The starting design is a 68-residue minibinder that lies against a BD-FAE-like domain-containing protein from an Actinomycetes bacterium.

Target sequence: MDVEDRSVFELPYEKPDKTIAFGKSEDQVIDFYLPADLKKPLIVLIHGGYWRPEYDRKHLAPLARALANIGWPVALIEYRRIIGNPDAMMSDVISAIEEVSNSYSNLILIGHSAGGHLALVAAHKVNASAIIALAPLTNLLVAEKLDLDEGAVSDFLGAPAALRSDLDPTRLPVLTIPTTLIHGTLDLRVPINFSREYVAQKAGANVHFLEFEHLGHFELIDPRSEIFAEISRVLTSLS

Starting binder: MSLVDRLIRLKTALGAAAAEPDRPSPGKREITYSPEASALSRALHDAIVEEREASPDTIERTLAIIRR

Computed backbone of the complex, before any changes:
Amino acid sequence: MDVEDRSVFELPYEKPDKTIAFGKSEDQVIDFYLPADLKKPLIVLIHGGYWRPEYDRKHLAPLARALANIGWPVALIEYRRIIGNPDAMMSDVISAIEEVSNSYSNLILIGHSAGGHLALVAAHKVNASAIIALAPLTNLLVAEKLDLDEGAVSDFLGAPAALRSDLDPTRLPVLTIPTTLIHGTLDLRVPINFSREYVAQKAGANVHFLEFEHLGHFELIDPRSEIFAEISRVLTSLS
Amino acid sequence: MSLVDRLIRLKTALGAAAAEPDRPSPGKREITYSPEASALSRALHDAIVEEREASPDTIERTLAIIRR
Repeated sequence: MDVEDRSVFELPYEKPDKTIAFGKSEDQVIDFYLPADLKKPLIVLIHGGYWRPEYDRKHLAPLARALANIGWPVALIEYRRIIGNPDAMMSDVISAIEEVSNSYSNLILIGHSAGGHLALVAAHKVNASAIIALAPLTNLLVAEKLDLDEGAVSDFLGAPAALRSDLDPTRLPVLTIPTTLIHGTLDLRVPINFSREYVAQKAGANVHFLEFEHLGHFELIDPRSEIFAEISRVLTSLS
Repeated sequence: MSLVDRLIRLKTALGAAAAEPDRPSPGKREITYSPEASALSRALHDAIVEEREASPDTIERTLAIIRR
């Protein structure tokens, strides 16, 4: 009997070095994890949770701290999760990225799951240097049809996915910046076919795909997993 | 099974079968797709979005890759 490895959620919380607000909501904040030397590009880290209100950024704090410990400044962003109002969620992601653009000219977006979806969409609206998308929801039409996470796409959009091509990565133009997708074949939350099909559709563009046998959804954000070394390798190749 | 469901299954199977892995270490694969596989994936995507049949040529070529 296969069991999803969720042990990343048992890691101690890692307190940020500072937190700023970019709006009036308690969800319009950015947590910073800062190395001693700020020469490397800023990582903008975007959390998932199927866009649901109950899941916030804090489960990415261990990954953010681990990246800072190897020399990468990190902005772990938050966004409002208002059921049926995807534009507020996307606007907050864009605003958080623009806030840090005032101080950092070289940004790399890293998004996990629904946060990978948000990163891939936001990259069309912001000036990022590259993207690493971890198990991203690349296709809202298919995710809706498969009823992933018990209607998560319908709850997110408040409308049929067919009407929101502007929020659906597979229906958006090809991105010209380096875009790396990473996915495990045992992912029980976002089938690996989402990444396989996105990469196939975008072949010939600056899109790269790393597939890992025997890994699931949450190992991708666990700094103790082999994926952390791969994220580090990809980041180094981008700098 | 609806038309859209069948096309989704076909596109899923294409994505799995058409992958051209490079295996630099055990359990890790760098994946690419040929121009033909990419064109077929795009054609299936368009058919799904438009809720219509894919062309017979698209279906036959996709199945040929899946069956190899």

All structures here are modeled, and every verdict on binding is a prediction drawn from them rather than a measurement.

A short binder strand, Lys28 to Ile31, pairs with the target strand running from Phe209 to Phe212. On the binder's first helix, Asp5 and Lys11 form salt bridges with target Lys145 and Glu197, while its second helix rests on target Thr170, Ala200 and Gln201. Throughout, residues numbered above 68 are the target's and the others are the binder's. Each mutant is compared with its parent, the best design so far.

My prediction is that the loop substitution P24R weakens binding. Pro24 has no lasting contact with the target, and the mutant cannot be placed reliably. Proline restricts the backbone, so it may help shape this loop.

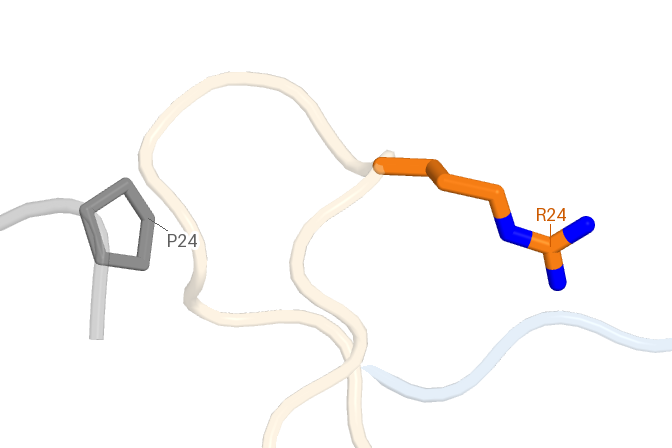
P24R on the parent's pose, old side chain gray and new orange, with no target residue (blue in other close-ups) near enough to draw. In every panel, a dashed line is a polar contact in that particular model; a bond that most other predictions lack is treated as absent in the text.

The binder bearing H45Q is predicted to far outperform the parent. His45, on the second helix, lies against Thr170 and Gln201. Glutamine stays against Gln201 and adds a hydrogen bond to Asn139, which its flexible amide may reach more easily than a ring can. That apparently outweighs losing Tyr33's hydrogen bond to the Arg196 backbone and Ser41's packing against Ala200. H45Q is carried forward.

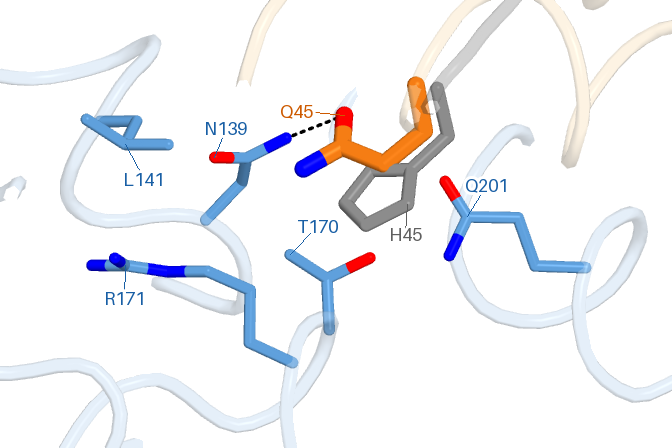
H45Q with target Asn139, Thr170 and Gln201.

Set against this parent, the P26I and R42M mutant is predicted to bind much more weakly. Loop residue Pro26 only grazes Glu213 and His214, whereas Arg42 leans on Gln201 and hydrogen-bonds to its backbone. Methionine cannot donate that side-chain bond, but the mutant's placement is uncertain and either substitution could be responsible.

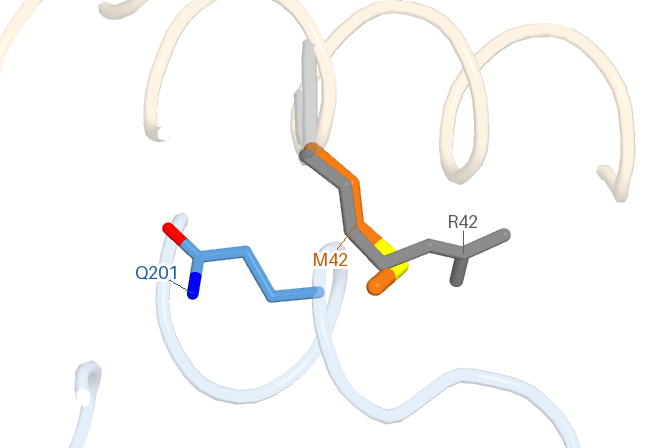
R42M on the parent's pose, with target Gln201.

Applied together, S25H and P26F are predicted to be highly detrimental. His25 loses the hydrogen bond that Ser25 makes to Glu213, and Phe26 merely brushes Glu226. Elsewhere Tyr33 regains its bond to Arg196, Ser41 meets Ala200 and Gln45 meets Thr170, but these gains seem unable to offset the altered loop.

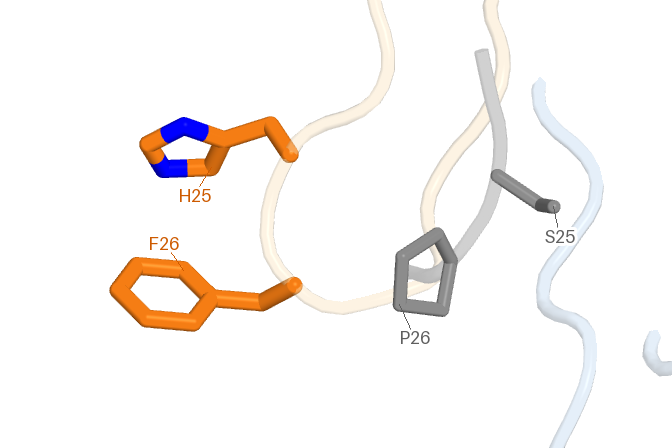
S25H and P26F, with the parent laid onto the mutant's pose and no target residue within drawing range.

S41A is expected to lower affinity sharply. Ser41, on the second helix, only skims Glu197, Ala200 and Gln201, and the mutant has no dependable pose. These contacts do not explain so large a loss.

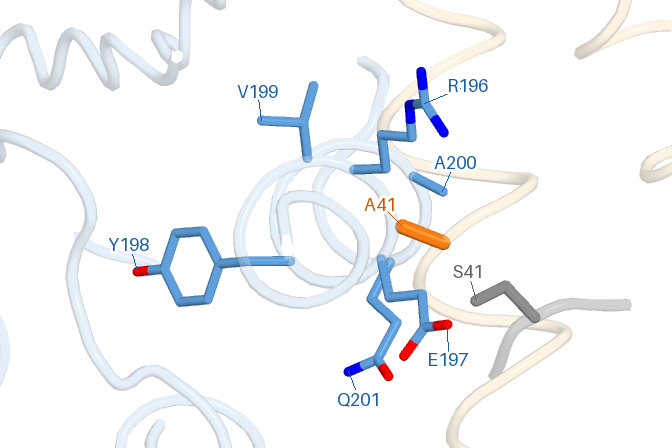
S41A on the parent's pose, with target Arg196 through Gln201.

K11M leaves the modeled hold on the target about as it was. Methionine keeps lysine's packing against Glu197 but gives up the salt bridge, suggesting that the charge is dispensable. Meanwhile Ser41 gains a hydrogen bond to Gln201, and Arg29 comes near the like-charged Arg196. The parent stays.

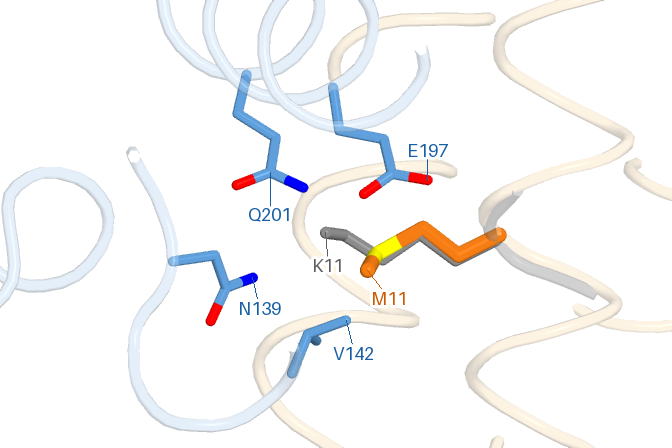
K11M with target Asn139, Val142, Glu197 and Gln201.

I would predict that S25K greatly weakens binding. Ser25 hydrogen-bonds to Glu213, and although lysine complements that acid in charge, the mutant finds no convincing placement. A short polar group may suit this loop better than a large one.

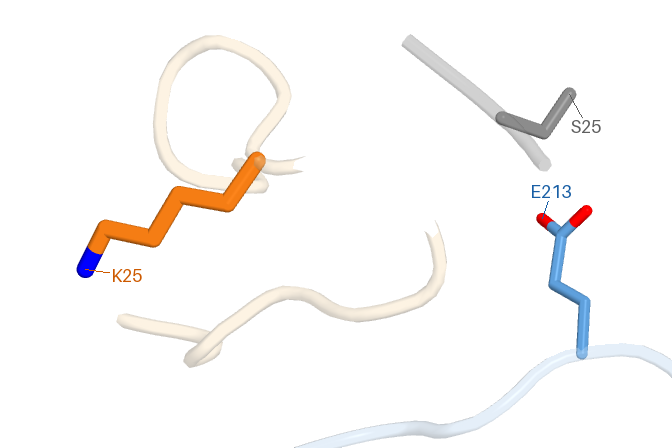
S25K on the parent's pose, with target Glu213.

The binder bearing V4D falls far short of the parent in predicted binding. Val4, on the first helix, rests against Lys145. Aspartate could in principle pair with that lysine, but no reliable pose emerges. Valine may serve by covering the lysine's hydrocarbon stem.

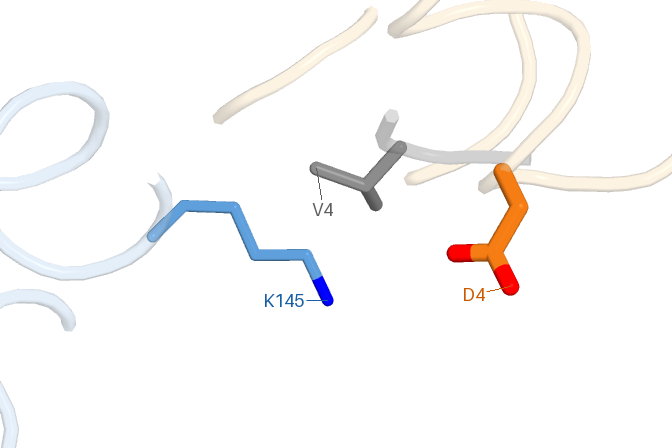
V4D on the parent's pose, with target Lys145.

Compared with the parent, the E30Y and S41T mutant is computed to bind far more weakly. Strand residue Glu30 lies against Leu210, and Ser41 sits close to Ala200. Both substitutions add bulk, but the new contacts are uncertain and this mutant cannot separate their effects.

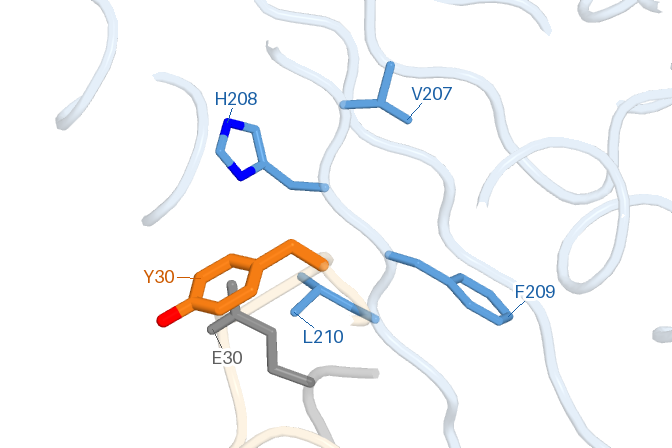
E30Y on the parent's pose, with target Val207 through Leu210.

Applied alone, E30Y is predicted to be very harmful too, so it needs no help from S41T. Again the binder cannot be positioned with confidence. An aromatic ring may fit poorly where glutamate meets Leu210.

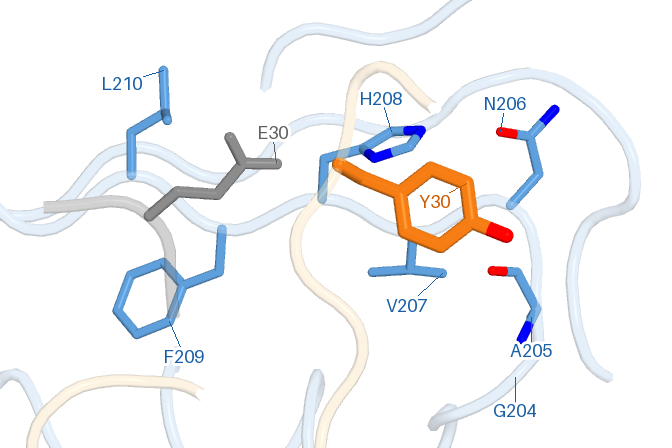
E30Y on the parent's pose, with target Gly204 through Leu210.

Y33D is expected to reduce affinity severely. Tyr33, in the loop after the strand, spreads over Arg196, Val199 and Ala200. The mutant's pose is unresolved, but a small charged side chain probably cannot cover this largely nonpolar patch.

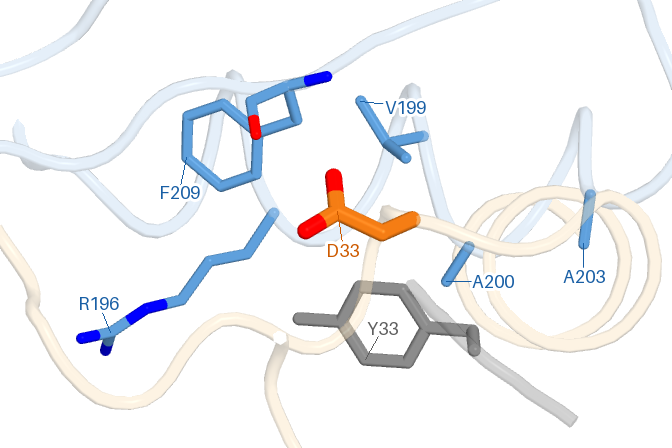
Y33D on the parent's pose, with target Arg196, Val199 and Ala200.

R29N with S41K leaves the predicted hold much looser. Arg29 pairs its backbone with Glu211 and forms salt bridges with Glu211 and Glu213. Asparagine lacks the charge, and lysine may crowd Ser41's place beside Ala200. No trustworthy pose distinguishes these explanations.

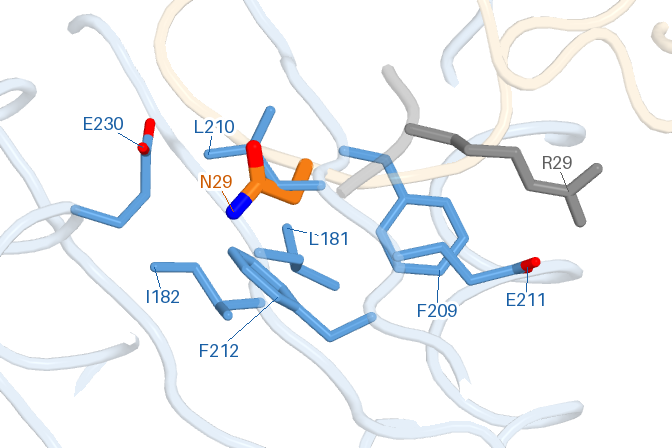
R29N on the parent's pose, with target Phe209 through Phe212 and Glu230.

My expectation is that K11M with S41A strengthens binding. Met11 stays against Glu197 without the salt bridge, and Ala41 settles onto Ala200 and Gln201, which serine only skims. Separately, one substitution is predicted to be neutral and the other very harmful, so the gain appears to depend on the combination, for reasons the contacts do not reveal. Both are carried forward.

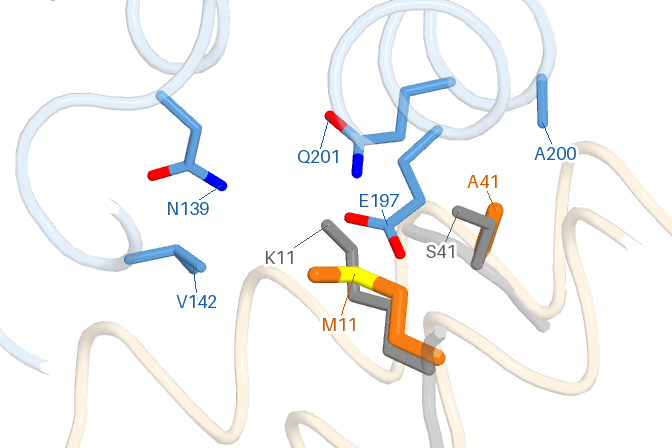
K11M and S41A with target Glu197, Ala200 and Gln201.

The binder bearing Y33Q is predicted to perform far below this new parent. The ring covering Arg196, Val199 and Ala200 is gone, and the placement becomes doubtful. Since neutral glutamine fares poorly just as aspartate does, lost aromatic surface is a likelier cause than charge.

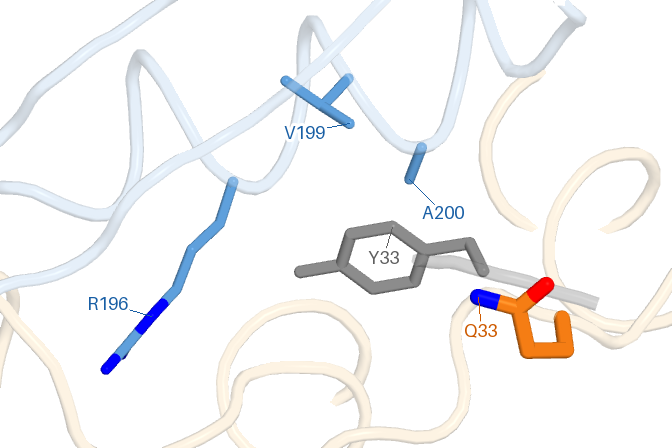
Y33Q on the parent's pose, with target Arg196, Val199 and Ala200.

Next to the parent, the E30V mutant is modeled as a much weaker binder. In this parent, Glu30 both touches Leu210 and forms a salt bridge with Arg233. Valine retains only the packing. Although valine generally suits strands, this position seems to prefer a flexible acid.

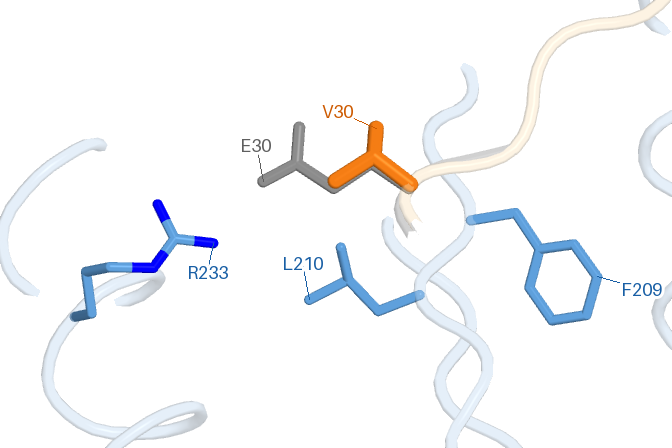
E30V with target Phe209, Leu210 and Arg233.

Together, I31V and Q45H are predicted to be detrimental. Val31 keeps isoleucine's backbone bond to Phe209 and its packing against Phe209 and Glu211. His45 trades the Asn139 hydrogen bond for bonding and packing with Thr170. Arg29 also loses its bridge to Glu213, and Ala41 its packing against Gln201. The result fits the earlier preference for Gln45, though valine may contribute.

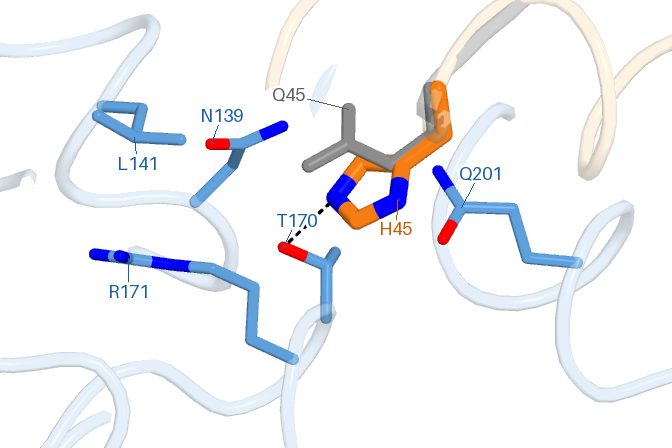
Q45H with target Asn139, Thr170 and Gln201.

S2D with M11Y is expected to lower affinity greatly. Ser2, near the binder's amino terminus, scarcely reaches Lys145, while Met11 lies against Glu197. A rigid ring may fit there less well than a flexible chain, but the pose is uncertain and the added aspartate could also be responsible.

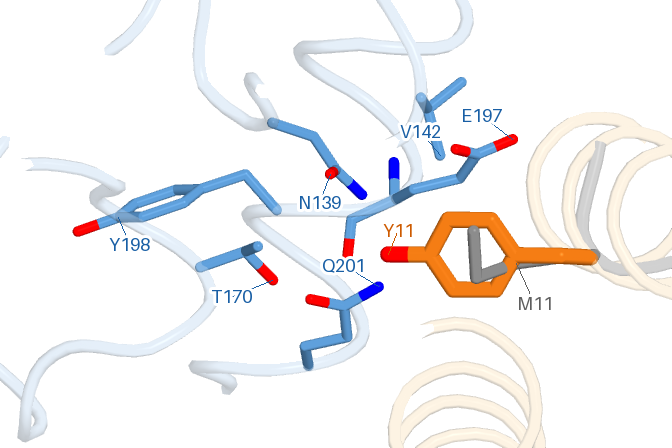
M11Y on the parent's pose, with target Val142, Glu197 and Gln201.

T12Q with I31V leaves the computed hold far looser. On the first helix, Gln12 retains threonine's contact with Asn193 and the backbone hydrogen bond to Glu197, but loses the side-chain bond to that acid. Val31 again keeps its contacts, and the bridge from Arg29 to Glu213 again disappears. Threonine's hydroxyl may matter, but neither substitution is tested alone.

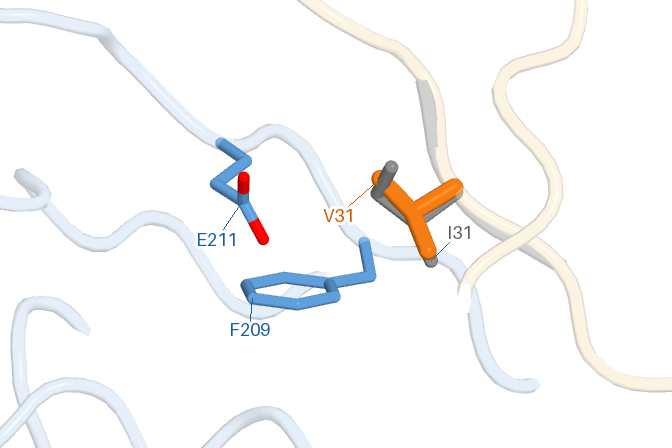
I31V with target Phe209 and Glu211.

The best design overall carries K11M, S41A and H45Q. Its interface is modeled with confidence, and it is predicted to bind far better than the starting design.

Final binder: MSLVDRLIRLMTALGAAAAEPDRPSPGKREITYSPEASALARALQDAIVEEREASPDTIERTLAIIRR

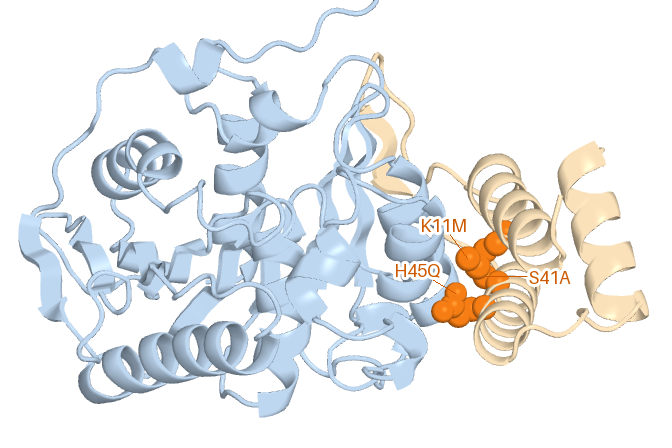
The final complex, target pale blue and binder pale orange, with the K11M, S41A and H45Q side chains as orange spheres.

For this target, the predictions favor a binder strand paired along Phe209 to Glu213, with positive Arg29 facing the glutamates, acidic Glu30 near Arg233 and nonpolar Ile31 against Phe209. They favor an aromatic Tyr33 over Val199 and Ala200. On the first helix, they favor nonpolar Val4 against Lys145 and probably Thr12's hydroxyl at Glu197. On the second, they favor Gln45's amide at Asn139 and a small Ala41, provided Met11 accompanies it. They disfavor replacing the loop residues Pro24 or Ser25, removing the ring at position 33, and introducing a charge at position 4 or 25 simply because an opposite charge lies nearby.